# Interface variants of a minibinder against a CheW-like domain

The target is a CheW-like domain-containing protein from Eubacterium.

Target sequence: MERAYVLFMTGGLYFLVPLEQVVSVESLATARKMEIPVYDLGQACHLSEKPVEIPYILVLSPDGEKMGVAVEQVEEVRKICDTELYKLEAPAMGKYNHYLDSVAALEGLNPPLAYLLDTRCLLEKLAGGSEAILE

Starting binder sequence: MKEELKRKLKYALDKKDDGLILLIFTIFYFSYGFNKEDLLEVIGQFPGKDKKKLLEVLPGALSLIERRDKNN

Structure prediction before any mutation:
């Protein structure tokens, strides 16, 4: 069965989150009005040395509480068949991977892979280990 | 670029972040032109326990690379 995902890019990599978990995609200014914490994903994961200058804010709500994730680009909503997602579990990922759920091979991307995020685990990682960008 | 790879892997190891190790391998392989030998050369510069951890994650990364090659 196909499901819909938001495909986005930051830190030189592509990621997926389930469309149903995305409340909205906003500018930084609009996200500030929402009074939610916002984290720069690429910087928080040390994929980028500098924060994104003009970010898109993915507003996520896996538990009903909203949080923002600042990213470099939001590409599209992509429908992906469940059989195209390959789970990232031990032994391939070891026991210390809590936020990468799966990977899909997607044509036309460089790298030609997109990592499906476990949204709850990702937000716990960001909130527990990173400073929110206030602006 | 080998020094930058080493620095990033050291950070991910210090944080015990296997996901980040995988993401780093992905970037260097696909965006920075490292082949499998280049990755193994840098991994070989790490001591004991760290080297073992990187070698545990690398087969997963290579499996993803090989799966992509078969599908394209």
């Amino acid at each position: 069965m196909e499901r819909a995902y938001v495909l986005f890019m930051t830190g030189g990599l592509y990621f997926l989150v389930p469309l149903e978990q995305v409340v909205s995609v906003e500018s930084l200014a609009t996200a500030r009005k929402m009074e939610i914490p916002v984290y720069d994903l690429g910087q928080a994961c040390h994929l980028s040395e500098k924060p994104v200058e003009i970010p898109y804010i993915l507003v996520l709500s896996p538990d009903g509480e909203k949080m923002g994730v600042a990213v470099e680009q939001v590409e599209e909503v992509r429908k992906i068949c469940d059989t195209e997602l390959y789970k990232l579990e031990a032994p391939a990922m070891g026991k210390y991977n809590h936020y990468l759920d799966s990977v899909a091979a997607l044509e036309g991307l460089n790298p030609p892979l997109a990592y499906l995020l476990d949204t709850r685990c990702l937000l716990e990682k960001l909130a527990g280990g990173s400073e929110a960008i206030l602006e | 670029m080998k020094e930058e790879l080493k620095r990033k892997l050291k950070y991910a190891l210090d944080k015990k972040d296997d996901g980040l190790i995988l993401l780093i391998f992905t970037i260097f392989y696909f965006s920075y032109g490292f082949n499998k030998e280049d990755l193994l050369e840098v991994i070989g510069q790490f001591p004991g326990k760290d080297k073992k951890k990187l070698l545990e994650v690398l087969p997963g990364a290579l499996s993803l690379i090989e799966r992509r090659d078969k599908n394209n």

All structures and binding effects described here are computed predictions, not measurements.

## 1. Ile27Leu

With Ile27Leu, in helix 2, the modelled interface improves over the start. Isoleucine touches target Leu13, whereas leucine also reaches Gly12, perhaps because it branches farther from the backbone. Binder Lys8 gains a hydrogen bond to the target's His46 backbone, while binder Arg7 loses its salt bridge to target Glu49. This variant becomes the working design.

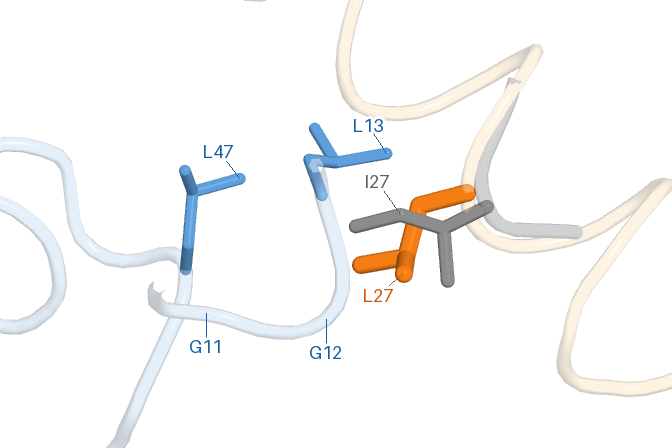
Ile27Leu, with the old side chain in gray, the new one in orange, and target Gly11, Gly12, Leu13 and Leu47 in blue. Dashes in these pictures mark polar contacts in a single prediction; the description keeps to bonds found in a majority of the models.

## 2. Asp18Leu + Leu27Asp

Asp18Leu + Leu27Asp is predicted to bind far more weakly than the working design. Asp18 had hydrogen-bonded to the target's Gly94 backbone, and Leu27 had covered target Gly12 and Leu13. No reliable pose emerges. A charge on that nonpolar patch is a plausible cause, but neither helix 2 swap is tested alone.

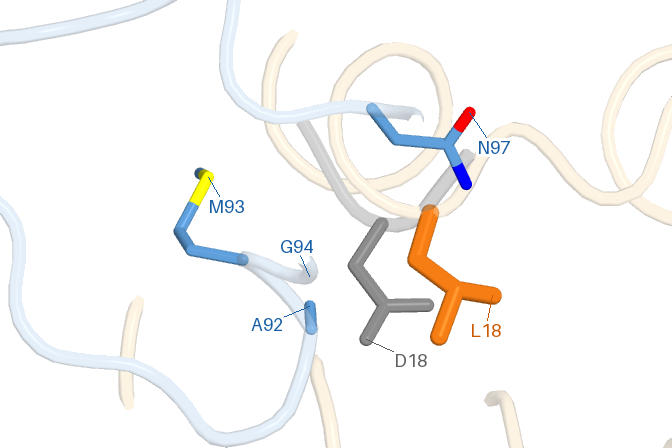
Asp18Leu beside target Ala92, Met93, Gly94 and Asn97.

## 3. Leu22Lys + Glu56Lys

The modelled interface deteriorates sharply with Leu22Lys + Glu56Lys, and the binder cannot be placed with confidence. Leu22 had rested against target Leu88 and Tyr115, while Glu56, in helix 4, only grazed target Pro91. Burying lysine at position 22 seems the likelier problem.

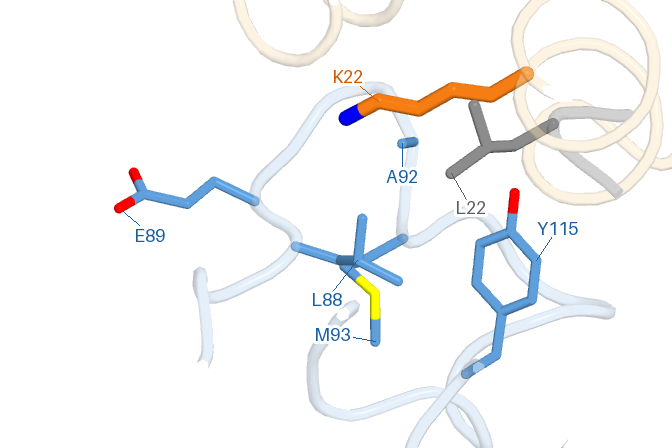
Leu22Lys among target Leu88, Met93 and Tyr115.

## 4. Phe30Val

Phe30Val comes out behind in the prediction. The helix 2 ring spans target Pro111, Pro112 and Leu113, but valine retains only Pro111. It is probably too short to cover this hydrophobic surface.

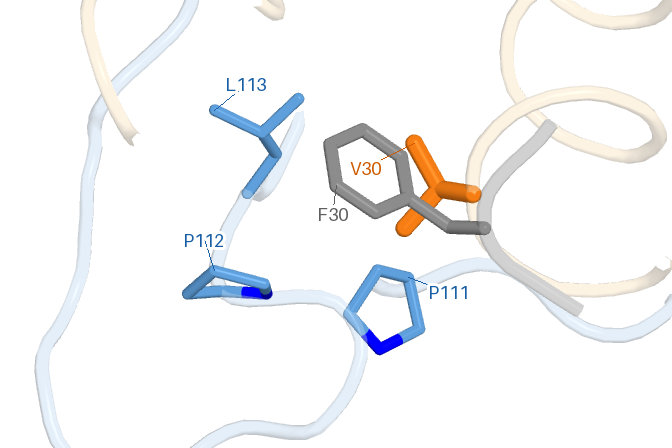
Phe30Val facing target Pro111, Pro112 and Leu113.

## 5. Arg67Phe + Arg68Val

Arg67Phe + Arg68Val is predicted to bind much more tightly, and both helix 4 swaps join the working design. Phe67 keeps arginine's contact with target Tyr86 and adds Ala105; Val68 keeps target Pro112 and adds Leu113. Nonpolar side chains appear to suit this surface better than charged ones, though each swap's share is unknown. The salt bridge from binder Arg7 to target Glu49 also returns.

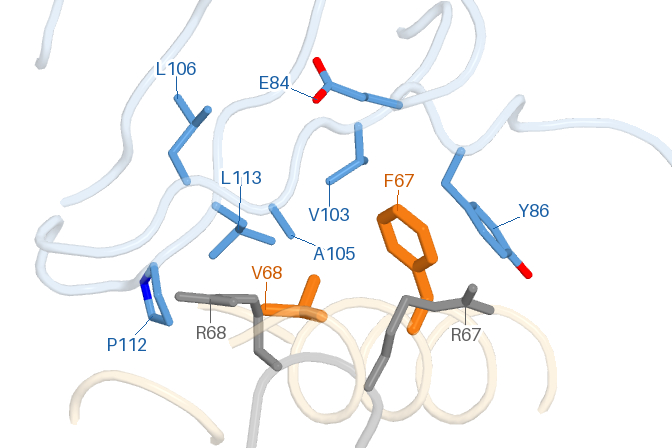
Arg67Phe + Arg68Val with target Tyr86, Ala105, Pro112 and Leu113.

## 6. Lys8Ser + Leu27Ala

In the prediction, Lys8Ser + Leu27Ala falls far behind. Ser8, in helix 1, lacks lysine's hydrogen bond to the target's His46 backbone, and Ala27 touches target Leu13 but no longer Gly12. Either shortening could be responsible.

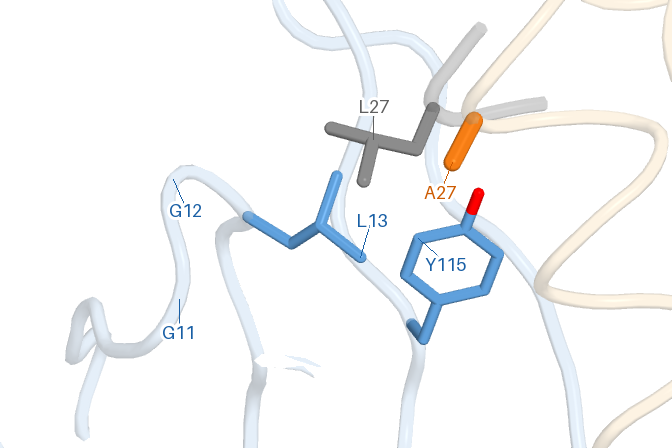
Leu27Ala near target Gly12, Leu13 and Tyr115.

## 7. Glu4Lys + Leu20Glu

Glu4Lys + Leu20Glu leaves predicted binding about the same and is not kept. Lys4 removes a negative charge from beside target Glu49. Glu20 gives up leucine's contact with target Leu47 but forms a hydrogen bond to target His46 and a salt bridge to target Lys125. These polar gains may offset the lost packing.

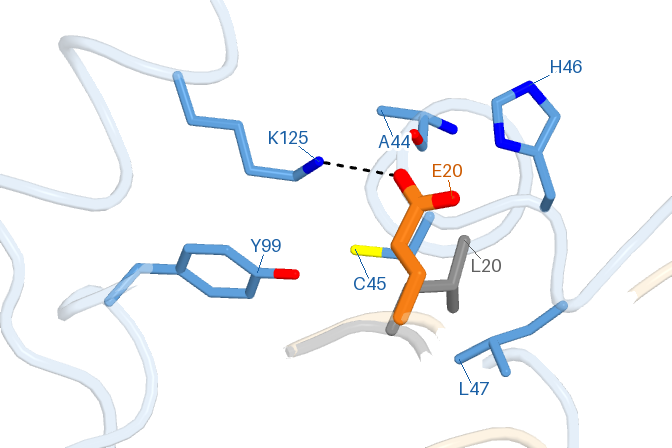
Leu20Glu amid target Cys45, His46, Leu47, Tyr99 and Lys125.

## 8. Leu23Phe + Glu56Gln

With Leu23Phe + Glu56Gln, the modelled interface deteriorates greatly. Leu23, in helix 2, sits among target Leu13, Phe15, Leu100 and Tyr115; phenylalanine keeps these neighbours and adds Leu47. Binder Gln56 merely brushes target Pro91. The rigid ring may displace nearby parts of the binder, since its Arg7 and Lys8 lose their polar links to the target, but the swaps are not separated.

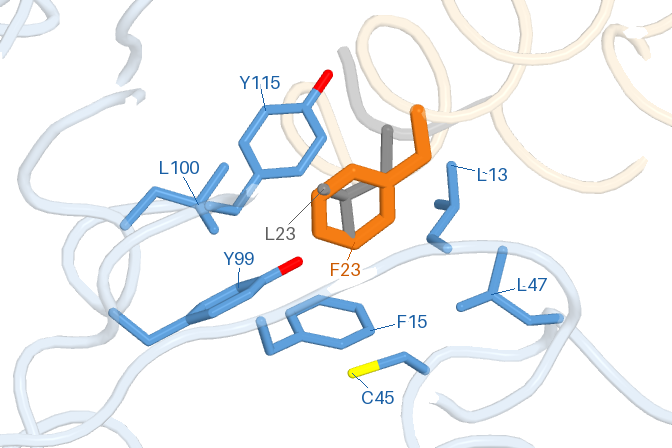
Leu23Phe surrounded by target Leu13, Phe15, Leu47, Leu100 and Tyr115.

## 9. Leu27Ile

Leu27Ile, which restores the starting residue, is predicted to bind far more weakly. Contact with target Gly12 disappears, and binder Leu20, Leu22 and Leu23 each lose some packing. Because the side chains are isomers, shape probably matters here beyond hydrophobicity, as variant 1 also suggests.

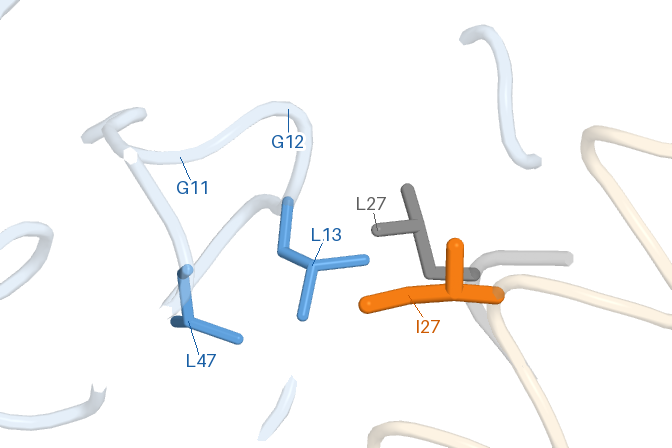
Leu27Ile next to target Gly11, Gly12, Leu13 and Leu47.

## 10. Lys8Tyr + Phe30Ile

Lys8Tyr + Phe30Ile comes out far behind in the prediction, with no dependable bound arrangement. It removes both the lysine that bonds to target His46 and the ring lying across target Pro111, Pro112 and Leu113. Which loss matters more is unresolved.

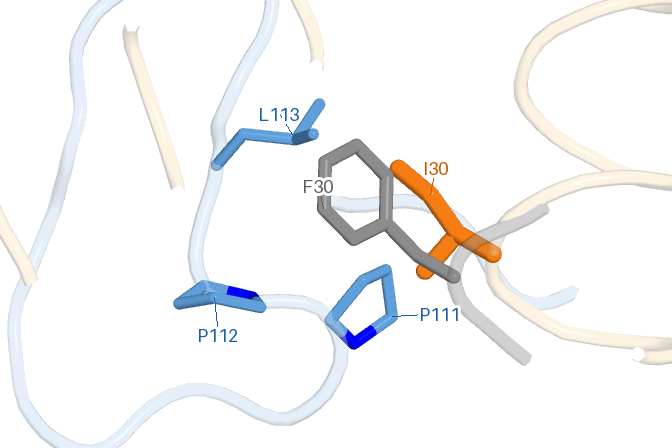
Phe30Ile opposite target Pro111, Pro112 and Leu113.

## 11. Leu64Ala + Asn72Gln

Weaker binding is predicted for Leu64Ala + Asn72Gln. Leu64, in helix 4, nestles against target Tyr86, Val103 and Tyr115, a surface alanine hardly reaches. At the binder's end, Gln72 leans on target Pro112 but lacks asparagine's hydrogen bonds to the target backbone at Glu107 and Pro112. Both losses may contribute.

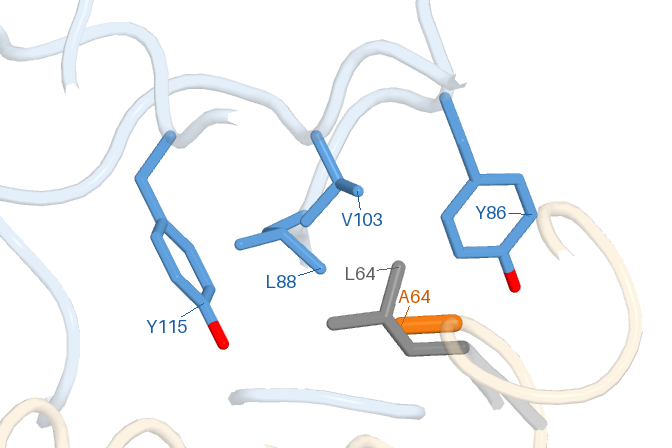
Leu64Ala with target Tyr86, Leu88, Val103 and Tyr115.

## 12. Lys8Ala + Tyr32Phe

The modelled interface deteriorates severely with Lys8Ala + Tyr32Phe. Ala8 cannot supply the hydrogen bond to the target's His46 backbone, and neither ring at binder position 32 steadily touches the target. This points toward the lysine, although an indirect effect of Phe32 remains possible.

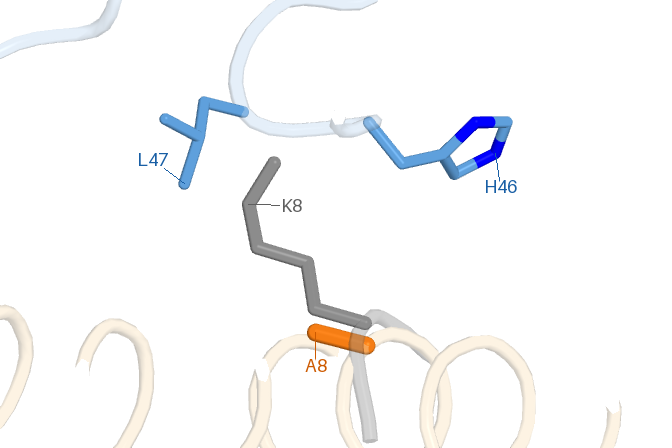
Lys8Ala beside target His46 and Leu47.

## 13. Gly60Leu + Ser63Glu

Gly60Leu + Ser63Glu comes out level in the prediction and is not carried forward. Both original helix 4 residues scarcely meet the target. Leu60 now contacts target Leu88, Ala92 and Met93, and Glu63 hydrogen-bonds to target Tyr86. The contacts do not explain the absence of a gain.

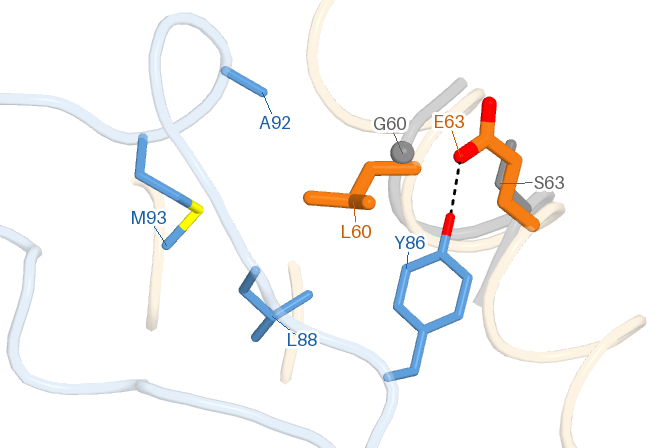
Gly60Leu + Ser63Glu near target Tyr86, Leu88, Ala92 and Met93.

## 14. Asp17Ser + Val57Glu

Asp17Ser + Val57Glu is predicted to bind much more weakly. Asp17, in the loop before helix 2, hydrogen-bonds to target Tyr99 and pairs with target Lys125; the short, neutral serine does neither. Position 57 goes from no steady contact to skimming target Tyr96, so losing the Asp17 carboxylate is the likelier cause.

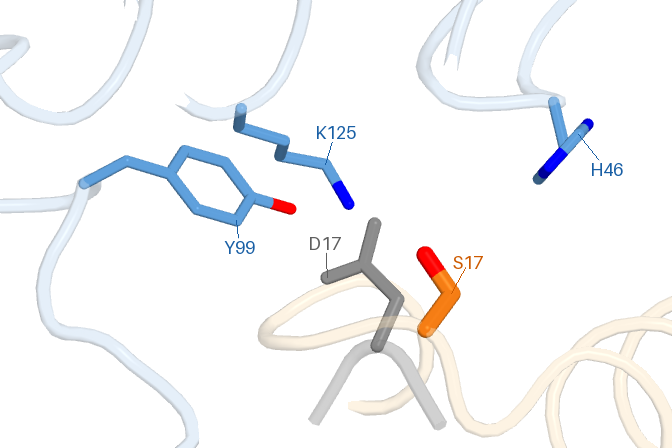
Asp17Ser with target His46, Tyr99 and Lys125.

## 15. Leu20Ala + Leu23Met

The modelled interface improves with Leu20Ala + Leu23Met, and both swaps enter the working design. Met23 keeps leucine's partners and adds target Leu47 and Tyr99; its flexible chain may fit where the ring of variant 8 does not. Ala20 trades target Cys45 and Leu47 for His46, preserving its backbone hydrogen bond to target Tyr99. Binder Lys8 now bonds to the target backbone at Leu47 rather than His46. Neither swap can be credited alone.

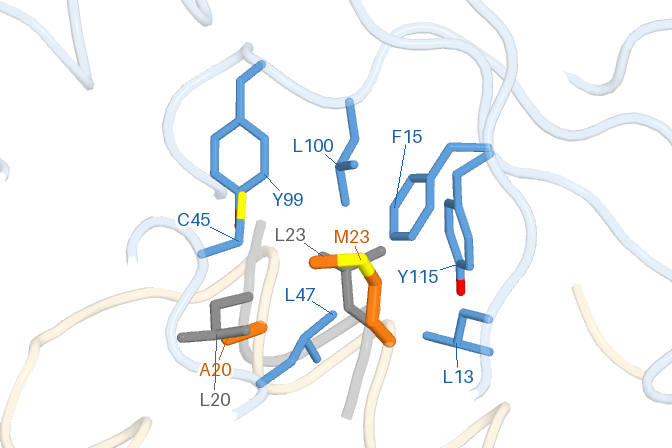
Leu20Ala + Leu23Met among target Leu13, Phe15, Cys45, Leu47, Tyr99, Leu100 and Tyr115.

## 16. Gly19Ala + Gly60Leu

Predicted binding is essentially unchanged by Gly19Ala + Gly60Leu, so the working design stands. Where the glycines made only glancing contact, Ala19 meets target Tyr99 and Leu100, and Leu60 meets target Leu88. Binder Ala20, however, loses its hold on target His46 and Tyr99, possibly cancelling the gain.

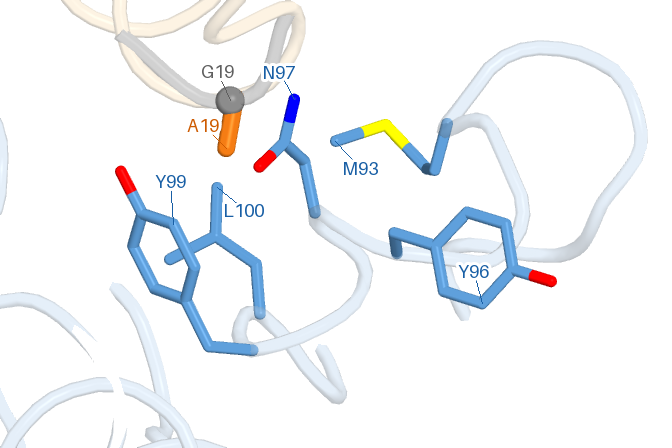
Gly19Ala near target Asn97, Tyr99 and Leu100.

## 17. Tyr11Gln + Phe30Leu

Tyr11Gln + Phe30Leu roughly ties with the working design in the prediction and is not adopted. Gln11, in helix 1, keeps contact with target His46 but not Glu49. Leu30 releases target Pro112 while retaining Pro111 and Leu113. Reaching the latter may distinguish leucine from the valine of variant 4.

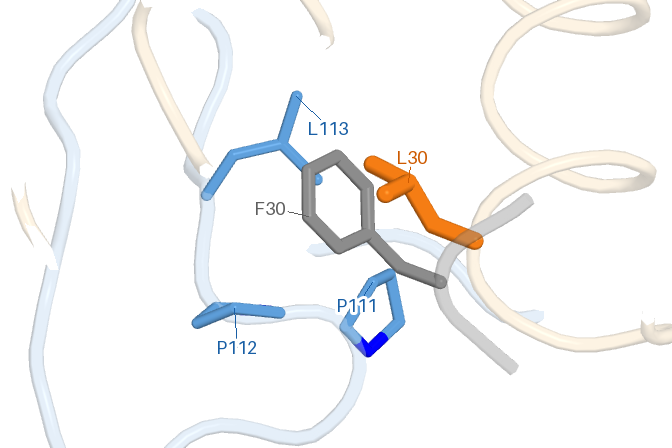
Phe30Leu against target Pro111, Pro112 and Leu113.

## Final design

Variant 15 is the best overall and is predicted to bind far more tightly than the start. It carries Leu20Ala + Leu23Met + Ile27Leu + Arg67Phe + Arg68Val.

Final binder sequence: MKEELKRKLKYALDKKDDGAILMIFTLFYFSYGFNKEDLLEVIGQFPGKDKKKLLEVLPGALSLIEFVDKNN

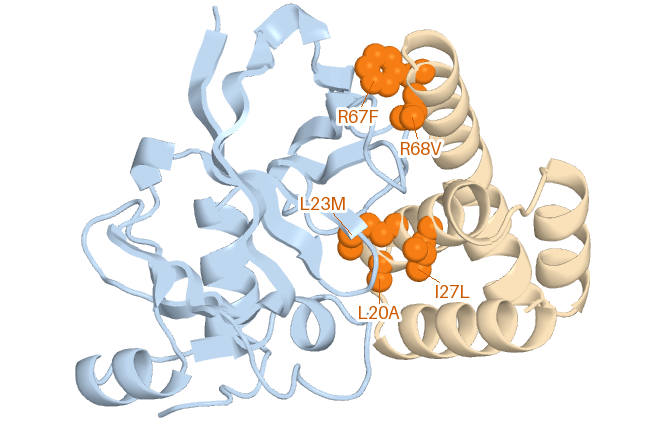
The whole final complex, with the target in pale blue, the binder in pale orange, and side chains that differ from the start as orange spheres.

## What this target wants from a binder

The predictions favor a nonpolar helix 2 face with well-matched shapes. This means leucine at 27 over target Gly12 and Leu13, leucine at 22 against target Leu88 and Tyr115, and phenylalanine or leucine at 30 reaching target Pro111 and Leu113. Flexible methionine at 23, paired with alanine at 20, suits the pocket around target Phe15 and Leu100. On helix 4, hydrophobic Leu64, Phe67 and Val68 are favored across target Tyr86, Val103, Ala105 and Pro112.

The favored polar anchors, inferred from paired swaps, are binder Asp17, engaging target Tyr99 and Lys125, and binder Lys8, reaching the target backbone at His46 or Leu47. Binder positions 4, 11 and 20 appear more tolerant, while extra contacts from 19, 60 and 63 bring no clear predicted gain.

The predictions most directly disfavor isoleucine at 27 and valine at 30. Paired swaps also argue against charge at 22 or 27, an aromatic ring at 23, isoleucine at 30, and alanine at 27 or 64.